# Building an antibody around a tryptophan on EIIB

A tryptophan sits on a loop of our target, flanked by arginine-bearing strands and a nearby helical face. The target is the PTS transporter subunit EIIB from an unclassified Cellulomonas, and the binder is an antibody Fv. Every structure and binding effect described here is computed, not measured.

Target: MTEVDAARVADALLAAVGGVGNIALLTRCWARLRFELVNPDAVDRDAVSAVPEVVLGVHQHGQFQVVLRAGLLETFAALENLLLQPRPAQDRRDEDAPYER

Starting antibody: VH: QVQLVQSGAEVKKPGASVKVSCKASGYDFTFYFIHWVRQAPGQRLEWMGDIYPRKGETGYNQKFKGRVTITRDTSASTAYMELSSLRSEDTAVYYCARENSTNLPSWGQGTLVTVSS VL: DIVMTQSPLSLPVTPGEPASISCRSRQSLLYDDGLRFLAWYLQKPGQSPQLLIYKDFNRASGVPDRFSGSGSGTDFTLKISRVEAEDVGVYYCFQTYDDLPTFGGGTKLEIK

The two are predicted to dock like this:
């Protein structure tokens, strides 16, 4: 198994797609993370591409999809854990900020 | 070791439904997608759909136009595939398989479904 | 759908000799960093499919090194350096490049 820092990748992707408040649903299929986003325009495509583990980020089939070269299952699990956590006061303030388009 | 054990062969009439089970063992059932693939006699393998057992989310091949329903029972570590409005061309061996993100390394033994009048 | 076409449909081989099986995709399966998500399966007579080769042409656990894969964006090859009797069956290529995975039509390897 490739030694991937799934927590780092998950944190980076979460921020790049607009934070927990912007994710209506997270799924995966094959090597793809699939984000159904509240505001698809909030995705920071440059931030997504800057993650070394990301092969491709694309809007497709009503989702933002991210293909990872390695560590997909571990990253998916890390993202799921982040989505279940209570929102800290800092995140609540950040989620109220307007998303850039 | 990963094992996928499917329910036994079935004979059905056109217009009926069939529900095939796939009981998993040897791994965390909830974490890995289960896929359903069929093979008509002498034909290629054909992907039908999948399920993510933890959340119950499914994806389907549109060829089947809503005739396929994939479900699971996490307490029984079992996935199910139901195919409705059966036709003679649905005669096939139906397989379940566990994904590892890029491929299907573990397969069930297959379930023959015969549709005849 | 990404159409996967295999050739030949049937491949009779004398034991001990090499075999080569082709698979062509209708569109490129190439991501920016190389070929990904093209797999090969063997279905022996009366058995479930078994994984031989997965992404970036890696052999699955327990698969002998006489099996190898290669390819480009649309053209892929499975080679068997020395065919053995246990290699009889139908070989399928399989793509997971997009959301709808598809299999090739199969190549039946036979001992003559």
């Amino acid at each position: 198994m490739t030694e991937v820092d799934a927590a780092r990748v998950a944190d980076a992707l979460l921020a790049a797609v607009g934070g927990v408040g912007n994710i209506a649903l997270l799924t995966r299929c094959w090597a793809r993370l699939r984000f159904e986003l509240v505001n698809p325009d909030a995705v920071d495509r440059d931030a997504v591409s800057a993650v070394p583990e990301v092969v491709l980020g694309v809007h497709q089939h009503g989702q933002f999809q991210v293909v990872l070269r390695a560590g997909l299952l571990e990253t998916f699990a890390a993202l799921e854990n982040l989505l279940l956590q209570p929102r800290p006061a800092q995140d609540r303030r950040d989620e109220d900020a307007p998303y850039e388009r | 070791q990963v094992q996928l054990v499917q329910s036994g062969a079935e004979v059905k009439k056109p217009g009926a439904s069939v529900k095939v089970s796939c009981k998993a063992s040897g791994y965390d059932f909830t974490f890995y997608f289960i896929h359903w693939v069929r093979q008509a006699p002498g034909q290629r393998l054909e992907w039908m759909g999948d399920i993510y057992p933890r959340k119950g989310e499914t994806g389907y091949n549109q060829k089947f136009k809503g005739r396929v329903t994939i479900t699971r029972d996490t307490s029984a570590s079992t996935a199910y595939m139901e195919l409705s409005s059966l036709r003679s061309e649905d005669t096939a061996v139906y397989y379940c398989a566990r994904e590892n993100s890029t491929n299907l390394p573990s397969w069930g033994q297959g379930t023959l479904v015969t549709v005849s009048s | 759908d990404i159409v996967m076409t295999q050739s030949p449909l049937s491949l009779p081989v004398t034991p001990g000799e090499p075999a080569s099986i082709s698979c062509r995709s209708r569109q490129s399966l190439l991501y920016d960093d190389g070929l990904r998500f093209l797999a090969w399966y063997l279905q022996k007579p009366g058995q479930s499919p078994q994984l031989l080769i997965y992404k970036d042409f890696n052999r699955a656990s327990g698969v002998p090194d006489r099996f190898s894969g290669s390819g480009s964006g649309t053209d892929f090859t499975l080679k068997i350096s020395r065919v053995e009797a246990e290699d009889v069956g139908v070989y399928y290529c399989f793509q997971t490049y997009d959301d709808l995975p598809t299999f090739g039509g199969g190549t039946k390897l036979e001992i003559k």

Numbering runs sequentially along each chain. Antibody residues are marked heavy-chain or light-chain; unmarked residues belong to the target.

At the start, both antibody chains surround that tryptophan, Trp30. The heavy chain also covers helical Leu73, Phe76 and Glu80, while the light chain reaches Arg32, Val55, His61 and Arg69. Each variant is built on the best design so far, the incumbent, and compared with it.

## The light-chain loops

Is light-chain D99L/L100F a good or bad idea for binding?

Result: A good idea; predicted affinity rises sharply.

In CDR-L3, light-chain Asp99 hydrogen-bonds to His61, whereas its leucine replacement packs against Cys29, Arg34 and His61. Light-chain position 100 has no steady target contact before or after. Elsewhere, the heavy chain gains hydrogen bonds to Thr27 and Arg28 but loses salt bridges to Arg28 and Glu80. Broader packing may help, though neither edit is tested alone. Both carry forward in the new incumbent.

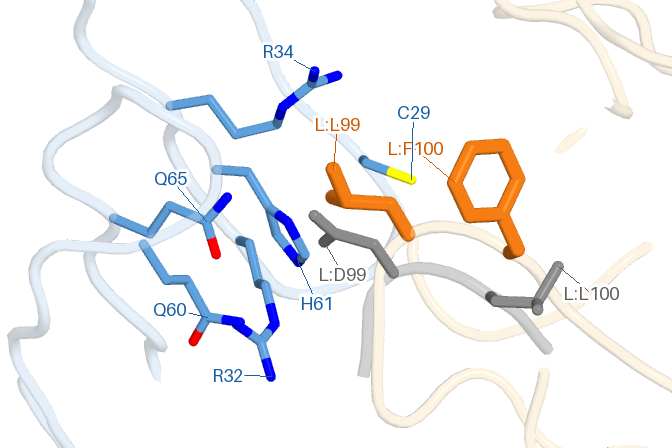
Light-chain D99L/L100F near Cys29, Arg34 and His61, with old side chains gray, new ones orange and target residues blue. Throughout, dashed lines are the polar contacts of just the one model drawn; the text follows the consensus of the predictions, so the two can differ.

Does light-chain Y31R/D33E give the target a stronger partner?

Result: No, a far weaker one is predicted.

In CDR-L1, light-chain Tyr31 hydrogen-bonds to Arg32 and lies against Val55, Leu56 and Val67, while light-chain Asp33 salt-bridges Arg69. The variant has no reliable pose, so its contacts are unknown. Arginine may be repelled by Arg32, and glutamate keeps the charge but changes the reach. The incumbent stays.

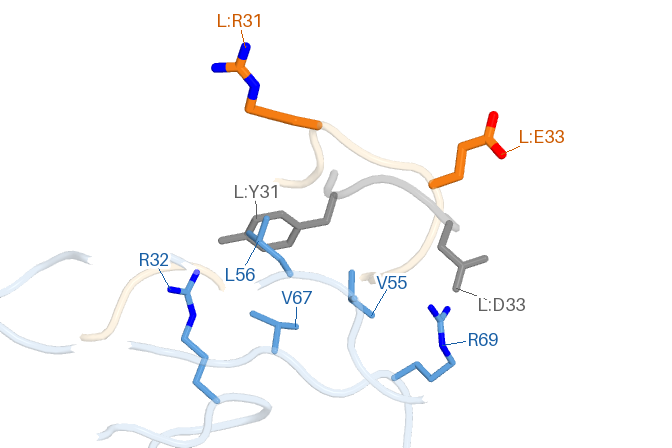
Light-chain Y31R/D33E overlaid on the incumbent's pose, near Arg32, Val55 and Arg69.

What should we expect from light-chain T96F/D98P?

Result: Binding is likely to be severely impaired.

Light-chain Thr96 rests against Trp30, and light-chain Asp98 only grazes Trp30, Arg32, Gln60 and His61. The variant cannot be placed with confidence. Phenylalanine could crowd the tryptophan, or proline could distort CDR-L3. Neither edit is kept.

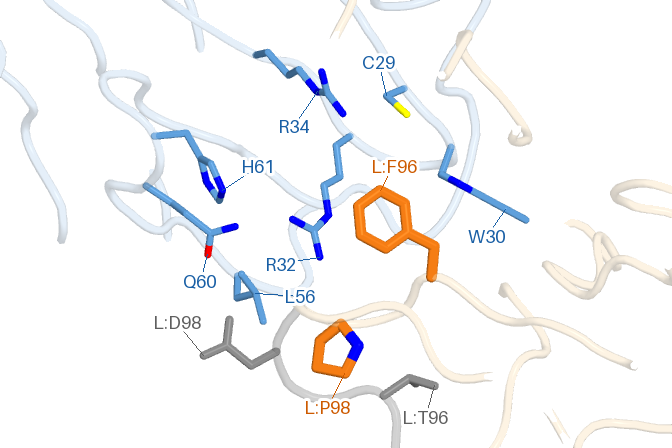
Light-chain T96F/D98P near Trp30, Arg32 and His61.

Does light-chain D33G/D98M disrupt association with the target?

Result: Yes, modelled association is badly disrupted.

Glycine cannot make light-chain Asp33's salt bridge to Arg69, and methionine removes a second negative charge near Arg32. No dependable pose emerges, but losing acids beside an arginine-rich surface is a plausible cause. The incumbent holds.

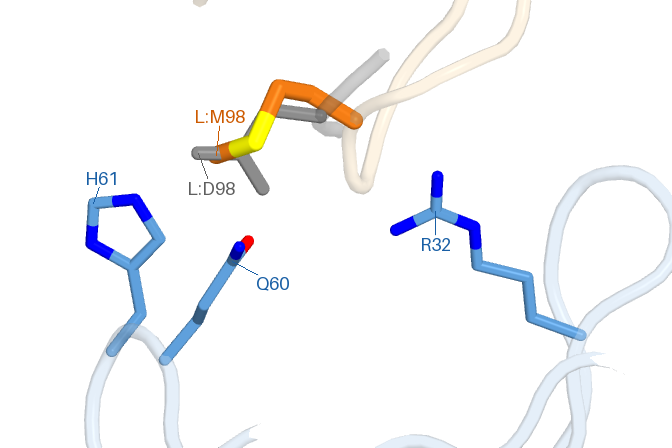
Light-chain D98M beside Arg32, Gln60 and His61.

## The pocket around Trp30

What does light-chain F37Y/T96A do to predicted binding?

Result: Decline, and a steep one.

Light-chain Phe37 packs against Ala31, next to light-chain Thr96's contact with Trp30. Tyrosine adds a hydroxyl that may lack room or a partner, while alanine may leave a gap. With the variant's pose uncertain, both explanations are guesses. The pair is dropped.

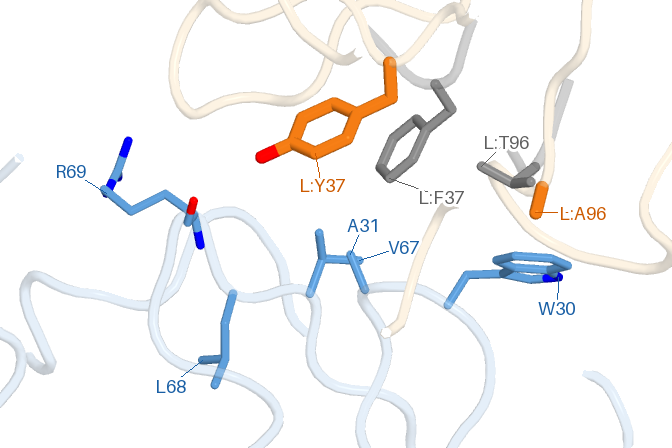
Light-chain F37Y/T96A overlaid on the incumbent's pose, near Trp30 and Ala31.

Will heavy-chain E99A with light-chain P101W bind worse?

Result: Yes, much worse in the prediction.

Heavy-chain Glu99, in CDR-H3, packs against Trp30 and hydrogen-bonds to its backbone. Light-chain Pro101 also touches Trp30. Shrinking one wall while enlarging another probably spoils the pocket, though there is no trustworthy pose to inspect. The incumbent remains.

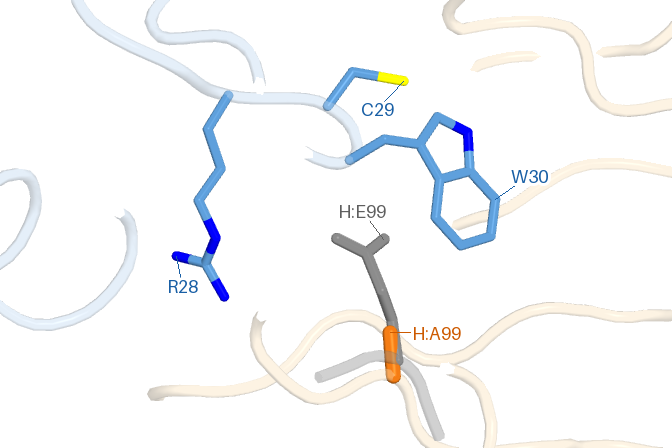
Heavy-chain E99A overlaid on the incumbent's pose, near Arg28, Cys29 and Trp30.

## The strands and the helical face

Is heavy-chain E57Q with light-chain L99D a good or bad idea?

Result: Neither, really. Predicted binding holds about steady.

In CDR-H2, heavy-chain Gln57 keeps the glutamate's hydrogen bond to Thr27 and adds packing against Leu25. The restored light-chain Asp99 gives up leucine's contact with Cys29, but salt-bridges Arg34 and hydrogen-bonds to His61. This suggests that the spot accepts either nonpolar packing or charge pairing, and cautions against crediting leucine alone for the first gain. The incumbent is unchanged.

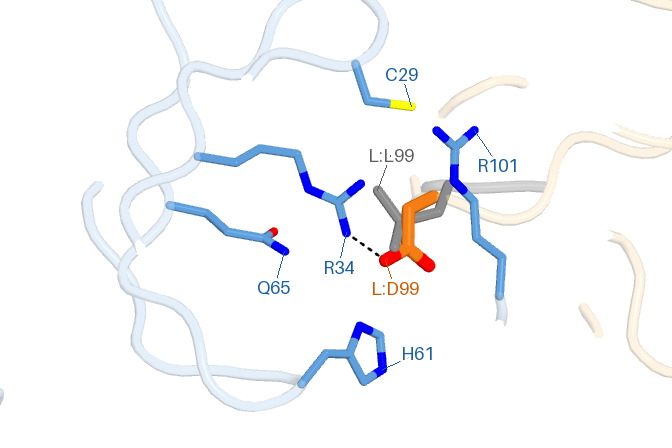
Light-chain L99D beside Cys29, Arg34 and His61.

Does heavy-chain R54I with light-chain Y31G make a stronger partner?

Result: No, a much weaker one is expected.

Isoleucine cannot reproduce heavy-chain Arg54's salt bridge to Glu80. Glycine removes light-chain Tyr31's ring from the Val55 patch, along with its hydrogen bond to Arg32. Either loss might explain why no convincing pose appears. Both edits are discarded.

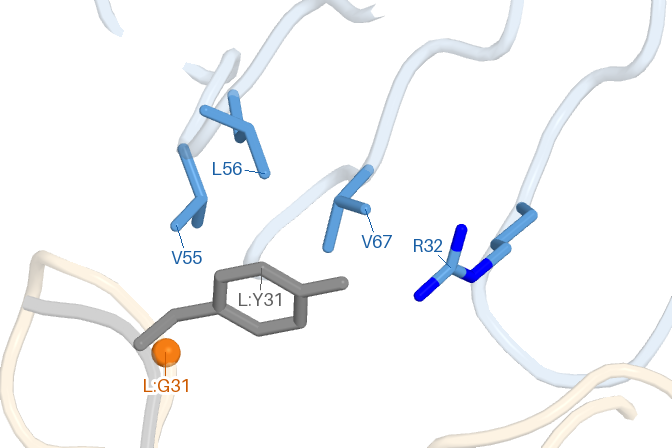
Light-chain Y31G overlaid on the incumbent's pose, near Arg32, Val55, Leu56 and Val67.

What is the expected outcome of heavy-chain F31L/N100F?

Result: Binding likely falls far below the incumbent's.

In CDR-H1, heavy-chain Phe31 spans Leu73, Phe76 and Ala77, and its backbone hydrogen-bonds to Arg28. Heavy-chain Asn100 just brushes Leu73. Leucine may cover the helix less well, and a new ring in CDR-H3 may not fit, but the variant's placement is unresolved. The incumbent stands.

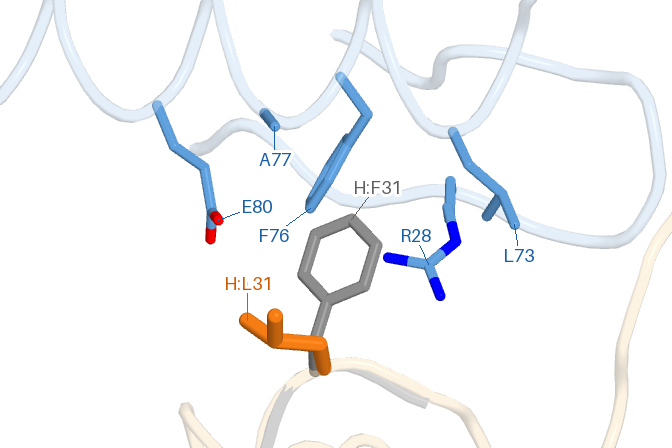
Heavy-chain F31L overlaid on the incumbent's pose, near Leu73, Phe76 and Ala77.

Does light-chain Y31D/P101A disrupt association?

Result: Yes, severely, according to the prediction.

Aspartate might seem suited to Arg32, but it cannot cover nonpolar Val55, Leu56 and Val67 as light-chain Tyr31 does. Alanine replaces the light-chain proline ring beside Trp30. The pose is unreliable, so lost packing is an inference. Neither edit survives.

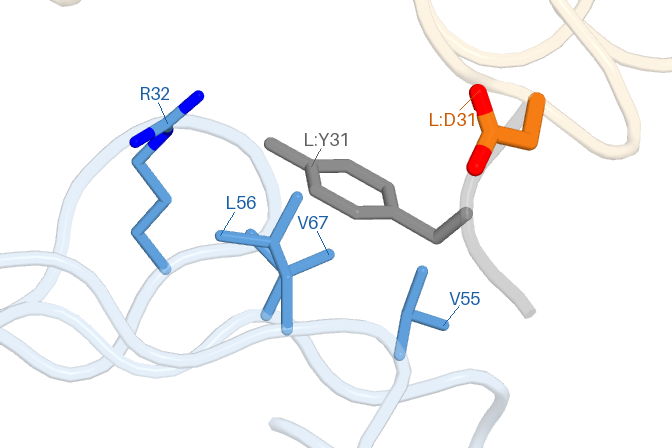
Light-chain Y31D near Arg32, Val55, Leu56 and Val67.

How does heavy-chain F31G/L104P affect computed binding?

Result: Decline, by a wide margin.

Glycine strips heavy-chain Phe31's ring from the helical face. Proline replaces heavy-chain Leu104, a neighbor of Trp30, and could bend CDR-H3. Both nonpolar patches may suffer, though no firm pose confirms it. We keep the incumbent.

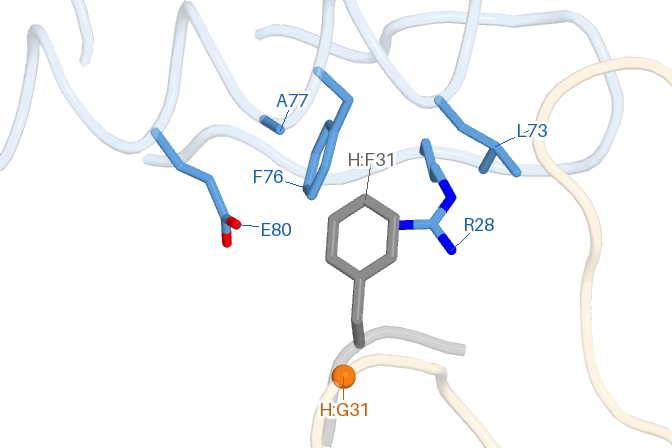
Heavy-chain F31G overlaid on the incumbent's pose, near Leu73, Phe76 and Ala77.

## The Trp30 loop and its flanks

Is heavy-chain F33L/E99H going to bind worse?

Result: Yes, it is predicted to be far worse.

Heavy-chain Phe33 packs against Arg28, and leucine lacks the aromatic face that often suits arginine. Histidine changes both shape and charge where heavy-chain Glu99 meets Trp30. The modelling settles on no clear pose, and the pair is set aside.

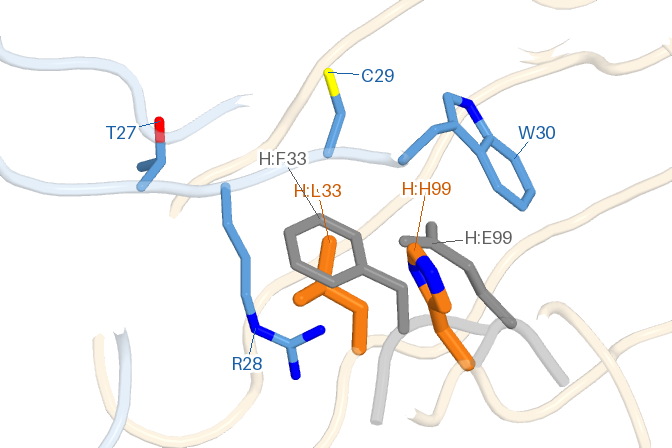
Heavy-chain F33L/E99H near Arg28 and Trp30.

Heavy-chain L104Y with light-chain L35V: good idea or bad?

Result: Bad; predicted binding drops heavily.

Heavy-chain Leu104 sits against Trp30, whereas light-chain Leu35, in CDR-L1, hardly reaches Val55. Tyrosine may be too large for the pocket, but without a credible pose, the valine cannot be ruled out. The incumbent carries on.

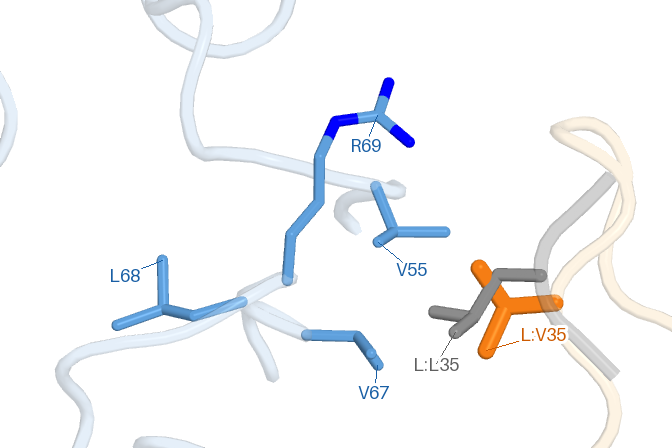
Light-chain L35V near Val55, Val67 and Arg69.

Does heavy-chain E57Q/N100S give the target a stronger partner?

Result: Yes, a stronger one is predicted.

Heavy-chain Gln57 preserves the hydrogen bond to Thr27, and heavy-chain Ser100 skims Leu73 just as asparagine does. The changes lie elsewhere. Heavy-chain Thr102 now packs against Ala31, and light-chain Leu99 gains a backbone hydrogen bond with Trp30. Heavy-chain Glu99 and Ser101 lose their hydrogen bonds to that target loop, and light-chain Tyr31 leaves Leu56.

Serine may let CDR-H3 settle differently, but the edited residues' own contacts do not explain the gain, and neither edit is isolated. Both join the new incumbent.

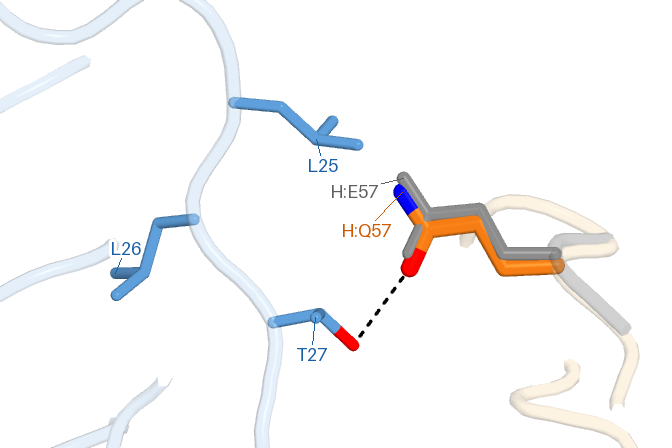
Heavy-chain E57Q beside Leu25, Leu26 and Thr27.

What should we expect from light-chain L35R/T96K?

Result: Binding is likely to be greatly impaired.

Light-chain Leu35 now packs against Arg69, so arginine would bring like charges together. Lysine would put a long, charged side chain where light-chain Thr96 meets Trp30. Either could be costly, though the variant's pose is doubtful. The incumbent is retained.

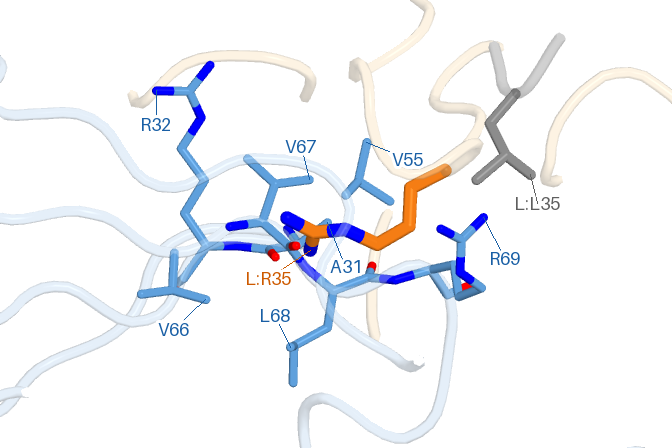
Light-chain L35R overlaid on the incumbent's pose, near Ala31, Val67 and Arg69.

## What this target wants

The best design carries light-chain D99L/L100F and heavy-chain E57Q/N100S. Its interface is confidently modelled, and its predicted binding is far better than the starting antibody's.

Final antibody: VH: QVQLVQSGAEVKKPGASVKVSCKASGYDFTFYFIHWVRQAPGQRLEWMGDIYPRKGQTGYNQKFKGRVTITRDTSASTAYMELSSLRSEDTAVYYCARESSTNLPSWGQGTLVTVSS VL: DIVMTQSPLSLPVTPGEPASISCRSRQSLLYDDGLRFLAWYLQKPGQSPQLLIYKDFNRASGVPDRFSGSGSGTDFTLKISRVEAEDVGVYYCFQTYDLFPTFGGGTKLEIK

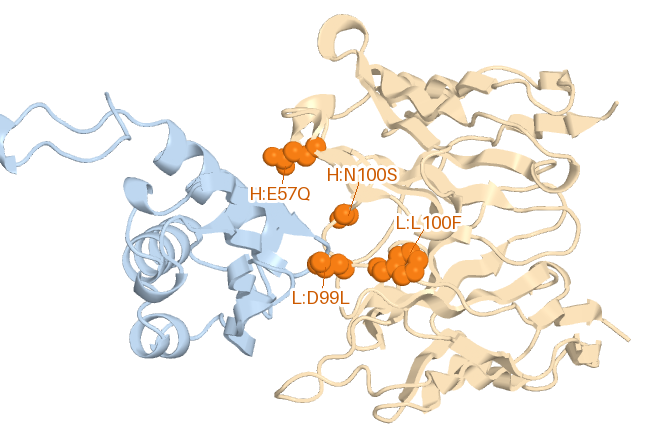
The final complex, with the target pale blue, the antibody pale orange and side chains that differ from the start as orange spheres.

Because the edits come in pairs, preferences at single positions remain inferences. The predictions favor a close-fitting pocket for Trp30, lined by heavy-chain His35, Glu99 and Leu104 and light-chain Phe94, Thr96 and Pro101. Around it, they favor aromatic rings: heavy-chain Phe31 and Tyr52 on the helical face, heavy-chain Phe33 on Arg28, light-chain Tyr31 across Val55 and Val67, and light-chain Phe37 on Ala31.

They also favor complementary charges, with light-chain Asp33 at Arg69, light-chain Asp98 at Arg32 and heavy-chain Arg54 at Glu80. Thr27 accepts a hydrogen bond with either glutamate or glutamine at heavy-chain 57. Light-chain 99 appears to tolerate leucine or aspartate, and the best design has a small serine at heavy-chain 100.

The predictions argue against resizing the Trp30 pocket, trimming the aromatic contacts, removing salt-bridge partners, or adding positive charge near Arg32 and Arg69.